Side-chain edits in a minibinder against an M48 family metallopeptidase

The target was an M48 family metallopeptidase from the Parcubacteria group: MRRIFKIINGRLYYISRVKRRKVASSATRRRGGKRSLNYIKYKKDAATLVKERLEHFNTFYNFKYGRVAIRNQKTRWGSCSKKGNLNFNYKIVLLTSKQANYIIVHELCHLKEFNHSQRFWDLVAKVVPDYKEVRSSLRTNGLHLR

The starting design was a 75-residue minibinder: MTKEELKQELLEIARENGGIEIMGPKFQLLLTKDGKLFIEIDKPGGPTKRELTKEEAEKYWEKILEKIKKEREKQ

Predicted complex (target, then binder):
């Protein structure tokens, strides 16, 4: 199986293009528990990625948003509240750059359009014109976008 | 590990695995399996992508290697 490697904040991650990604660092287990250590460890990298990419993408949209949080949700990649608070799954660091960017742009565009109307997709397409292909690739990962 | 040794490690990973994506705040760098660096910038209408010049590549390699070394030293 071919793996794709990604570097975020000087840390090396690897990604399977077809399957769930593995984390190649033994440091993810140093605190003893069998689980959730990936969430704790990668939450900071996810927050950095999301904060920096949101700021960049928002230079094209100029929307106003509130709090940005990293979550460990079982069913969703991200969400946007009516108050403009944005949430993103920590597993976003385990996606390709295209997939991560799409999720971030998707939630950012919900600040303007709260449904999935053509107006919403036109906003997404401004920065991610191939969003249909990217969205399809995410369905194989078991998490959803609203 | 020296910066040169780390660079050779990354080049080998890229060769064996089809490349490495390097995420920056405004752009991504793509290290190809052939050892070339491309820059991809997200903008309206979609990303633009081009190969770095030799001078650009030298500057980005230094930044990449320094950042990785600093993060590894924190562990």

In the modelled site, the binder's first strand paired with the target strand carrying F5 and I7, while binder loops lay against the helical surface around target R53, H56, F57 and F60. The binder's second helix met the turn at target N9 and G10. All structures and effects described here were predicted by computer, and none was measured in the laboratory.

Each variant was built on, and compared with, the best design up to that point, called the reference. Edits always name binder residues.

The first variant was M23N+E71R. M23 lay against target K6, I8, L49 and S97, and E71 touched target G10 and formed a salt bridge with R11. Computed binding went up, and this variant became the reference. N23 kept the backbone pairing with target I7 and hydrogen-bonded to S97. R71, despite the like charge of target R11 nearby, bonded to the target's N9 backbone and formed a salt bridge with D45. These polar contacts may explain the gain, but neither edit was tested alone.

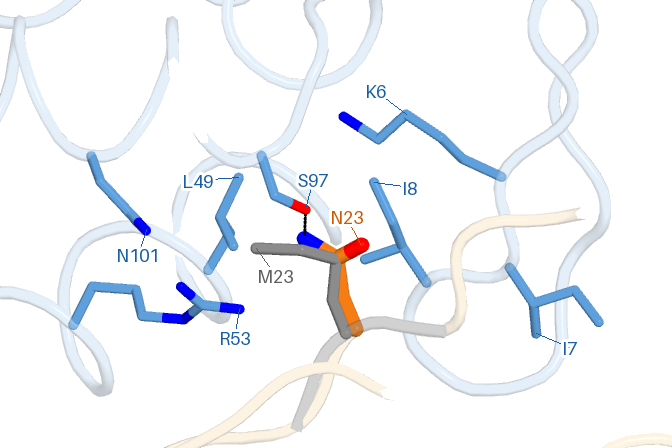
M23N among target K6, I7, I8, L49 and S97, with the old side chain gray, the new one orange and target residues blue. These views use one predicted model apiece and draw its polar contacts as dashes; a bond that most other predictions lack is treated as absent in the text.

In P44E+K67T, the loop proline had rested on target F60 and the helix lysine on target N9 and G10. Predicted binding was greatly reduced. The binder could not be placed reliably, so there were no new contacts to interpret. A charge beside an aromatic ring, a looser loop or threonine's poor fit in a helix could each have contributed.

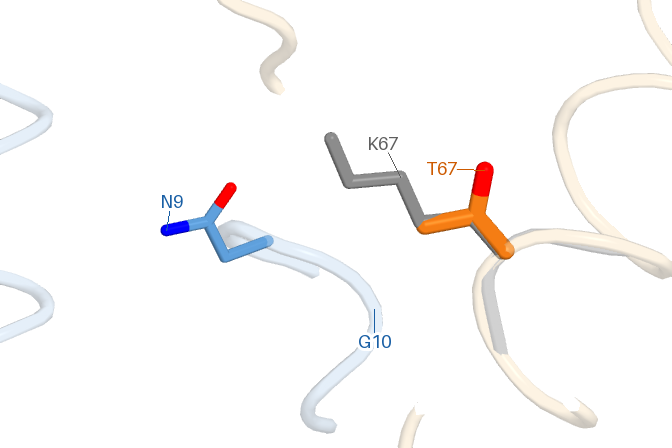
K67T beside target N9 and G10, with the variant laid onto the reference's pose.

L10F+E21T changed a first-helix leucine that touched target I7 and a strand glutamate that paired with target F5 and I7, contacted K6 and T96, and hydrogen-bonded to S97. The pair was predicted to be severely damaging, and no trustworthy binding geometry emerged. Threonine may have been too short to reach target S97, or phenylalanine too bulky beside I7.

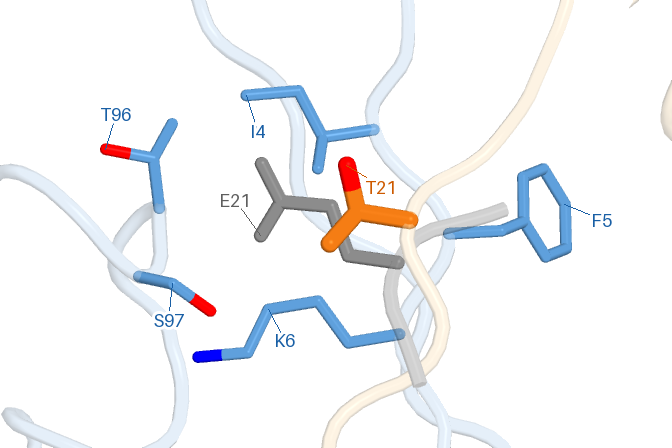
E21T near target F5, K6, T96 and S97, with the variant superimposed on the reference's pose.

I68V shortened a second-helix residue that lay against target G10. Predicted binding was unchanged, and the edit was not kept. Valine touched both G10 and I7 of the target, suggesting that the smaller hydrophobic group could do much the same job.

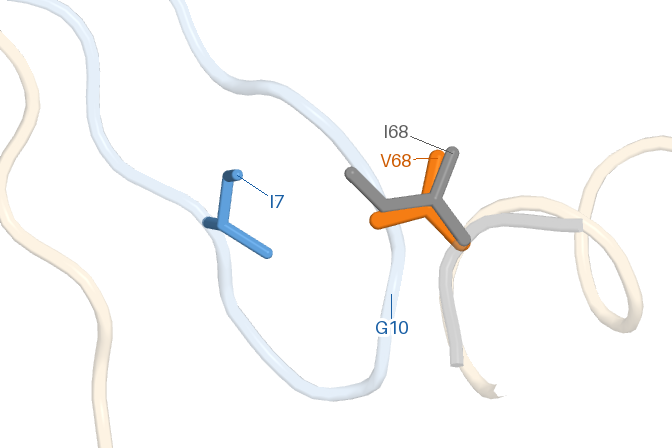
I68V next to target I7 and G10.

E21N+K26I replaced the glutamate that reached target K6, T96 and S97, along with a loop lysine resting on target H56. Computed binding went down sharply. I26 still touched target H56, and N21 retained the backbone pairing but lost the other three partners. This pointed to the glutamate's reach as the likelier cause, although K26I could not be cleared.

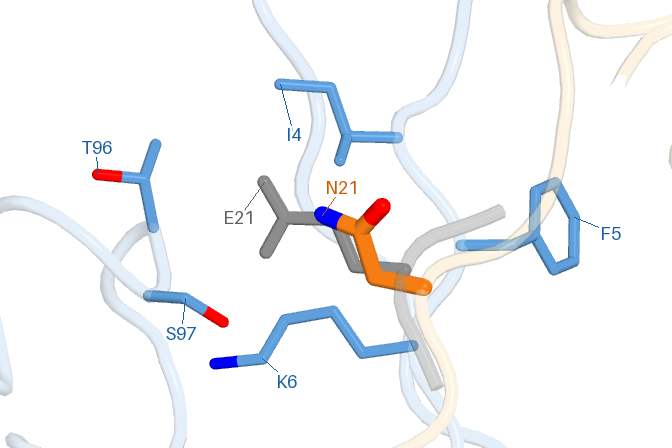
E21N with target F5, K6, T96 and S97.

K43R altered a loop residue that only grazed target F60, K126 and V127. The swap was predicted to be tolerated, without benefit. Arginine stayed just as peripheral, which probably explains why exchanging one positive side chain for another mattered little.

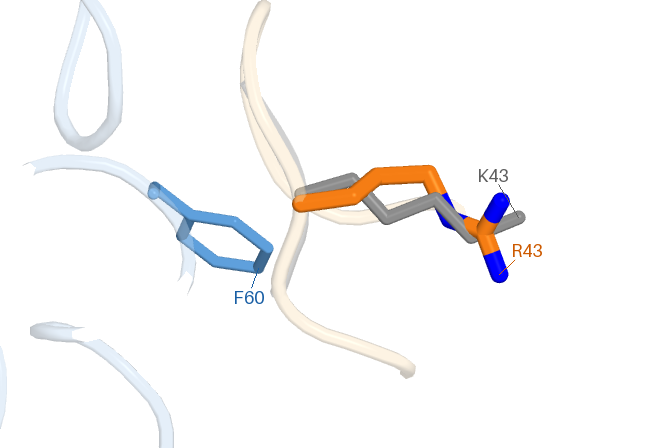
K43R near target F60.

G45I+G46T put side chains on two loop glycines. G45 made a backbone hydrogen bond with target K126, while G46 brushed target K126, V127 and P129. Predicted binding was reduced by a wide margin. The backbone bond disappeared, and T46 found no stable partner. Further away, binder N23 gained a backbone bond with target N9, but K26 lost target H56, and D42 lost its bonds to target R53 and H56. Branched residues probably could not adopt the loop shape that glycine allowed.

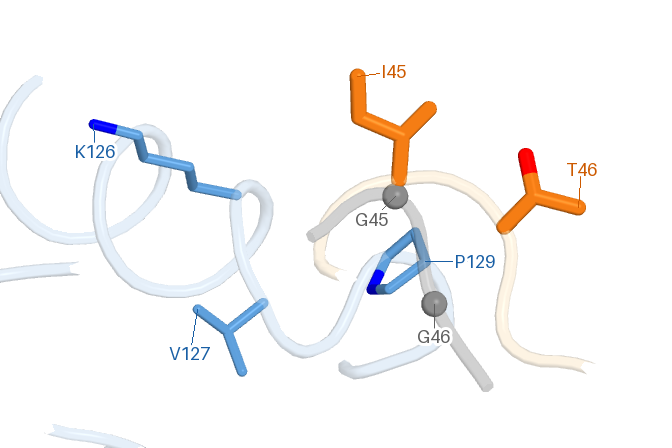
G45I+G46T beside target K126, V127 and P129.

D42F replaced a loop aspartate that formed a salt bridge with target R53, hydrogen-bonded to N101 and touched F57. Computed binding went up substantially, and the edit entered the reference. F42 packed against target R53 and F57 and kept the backbone bond to H56. Target R53 also gained a hydrogen bond from binder N23 while losing one to the backbone of binder F27. Covering this patch with a ring was probably worth more than the polar bonds of an aspartate, which must shed water to form them.

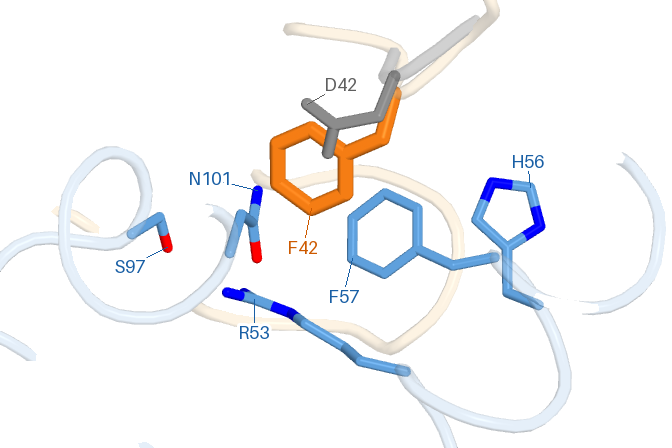
D42F among target R53, H56, F57 and N101.

I68V was then tried on the reference containing F42, where isoleucine still touched target G10. Computed binding held level. Valine again contacted target I7 and G10, apparently unaffected by the loop edit, and I68 stayed.

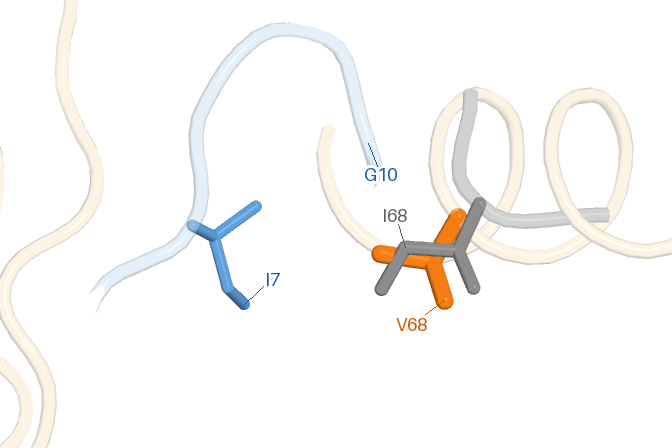
I68V with target I7 and G10.

In I20M+K67L, the strand isoleucine had covered target F5, K6 and I7, and the lysine had touched target N9. Predicted binding was essentially unchanged. M20 kept target F5 and I7, and L67 lay against target N9 and G10. Nonpolar contact seemed sufficient at both positions, though opposing effects could have cancelled. Neither edit was retained.

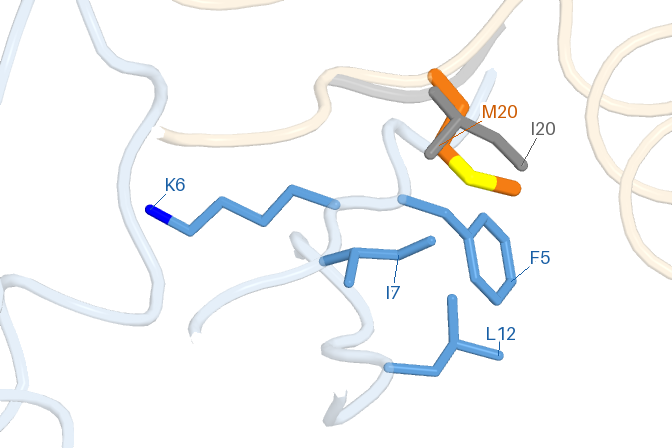
I20M beside target F5, K6, I7 and L12.

Q28D changed a second-strand glutamine that hydrogen-bonded to target S97. It was predicted to be advantageous and was carried forward. Aspartate kept that bond and added a salt bridge with target R53, which gave up its hydrogen bond to binder N23. The likely benefit was a negative partner for an arginine that had lost one with D42F.

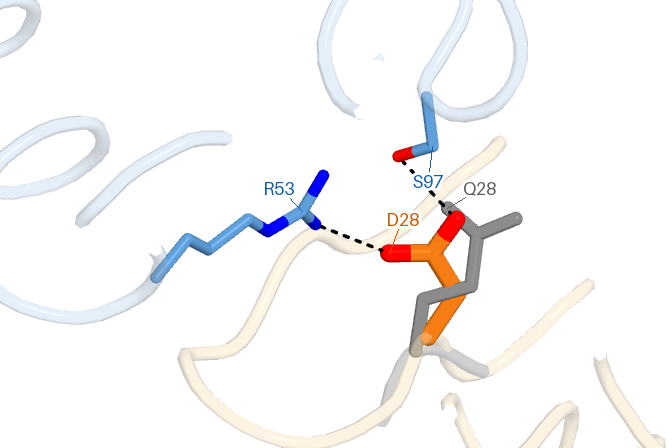
Q28D with target R53 and S97.

I13V trimmed a first-helix side chain resting on target F5. Computed binding stayed about the same, as did the reference. Valine still reached the ring, so the missing methyl group was probably dispensable.

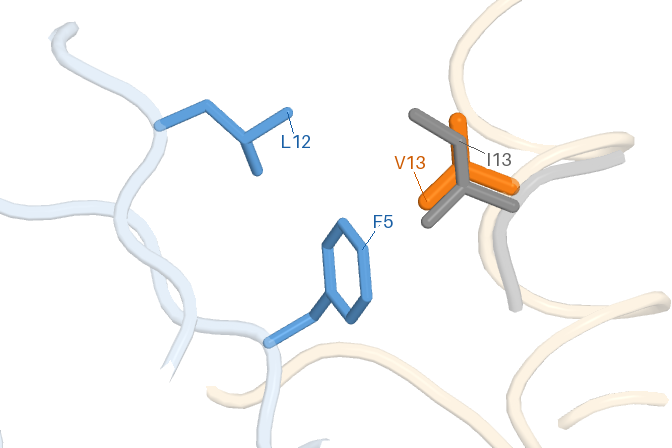
I13V near target F5 and L12.

G18Y+P44F placed aromatic rings in two loops, where G18 made a backbone bond with target R3 and P44 touched target F60. The combination was predicted to be tolerated but no better, and was set aside. Y18 kept the bond and lay against target R3 and I4, while F44 touched target F60 and K126. The added contacts did not explain the flat result.

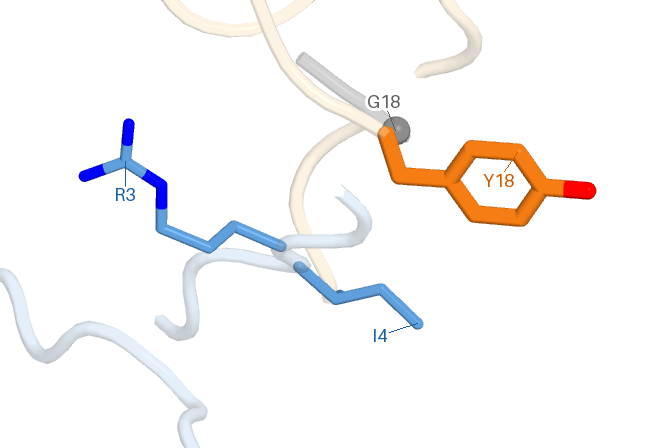
G18Y beside target R3 and I4.

G18Y+P44Y paired the same edit at the glycine bonded to target R3 with tyrosine in place of the proline on target F60. Predicted binding was again unchanged. Y18 contacted target R2 and I4, Y44 touched target F60 and K126, and binder N17 gained a bond to the target's R3 backbone. These sites may have been too exposed to reward larger side chains.

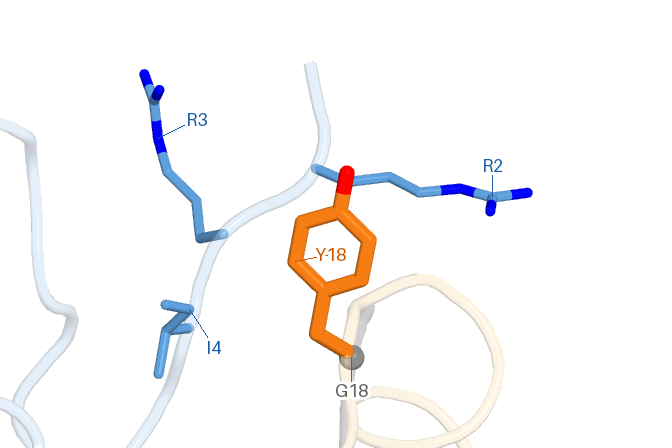
G18Y with target R2, R3 and I4.

L10V shortened the first-helix leucine that contacted target I7. Computed binding went neither clearly up nor down. Valine scarcely reached that residue, and binder K67 lost its contact with target N9, suggesting that neither contact contributed much. L10 remained in the reference.

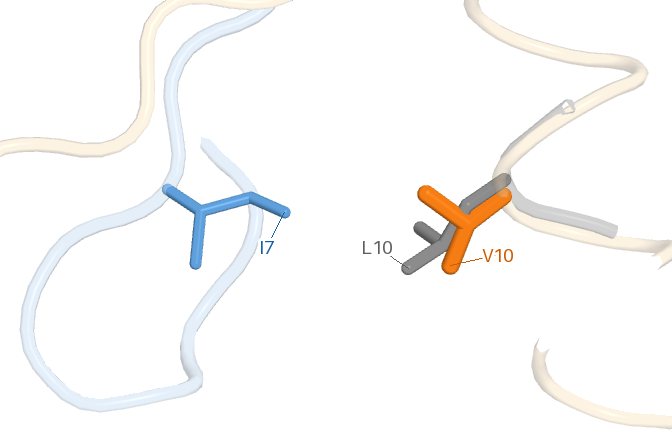
L10V next to target I7.

K67Q removed the charge from the lysine lying against target N9 and G10. This was predicted to be tolerated, with no gain. Glutamine kept both contacts and hydrogen-bonded to target N9 and the G10 backbone, perhaps merely replacing bonds otherwise made with water.

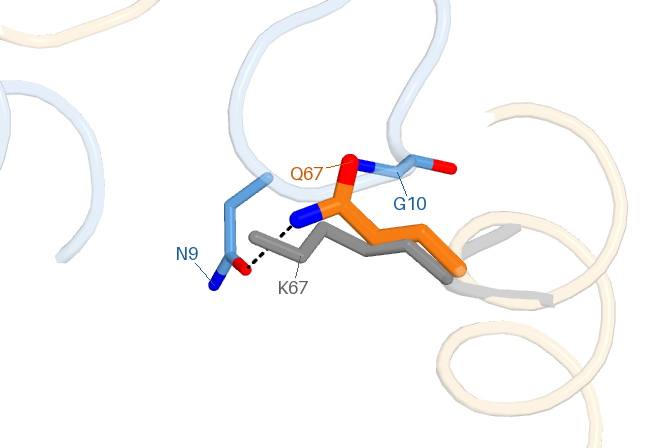
K67Q beside target N9 and G10.

The best design overall carried M23N+Q28D+D42F+E71R, with a confidently modelled interface and predicted binding greatly improved over the start: MTKEELKQELLEIARENGGIEINGPKFDLLLTKDGKLFIEIFKPGGPTKRELTKEEAEKYWEKILEKIKKRREKQ

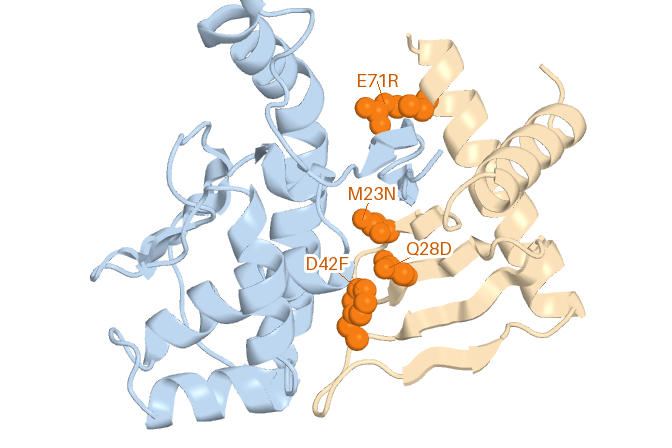
The whole final complex, with the target pale blue, the binder pale orange and the side chains that differ from the start as orange spheres.

For this target, the predictions favored a binder strand at positions 20 to 23 paired with target F5 and I7, with hydrophobic side chains covering those residues and glutamate at 21 reaching target S97. The clearest single-edit gains lay around target R53: an aromatic ring at binder position 42, which also met target F57, and an aspartate at 28 to complement the charge. Asparagine at 23 and arginine at 71, facing target S97 and D45 respectively, were favored as a pair.

The substitutions tried at binder positions 13, 18, 20, 43 and 68 made little predicted difference, as did valine at 10, aromatics at 44, and leucine or glutamine at 67, so extra contacts alone were a poor guide. The predictions argued against putting branched residues in place of both G45 and G46, and against P44E+K67T. They also argued against shortening E21, with the caution that both variants doing so carried a second edit.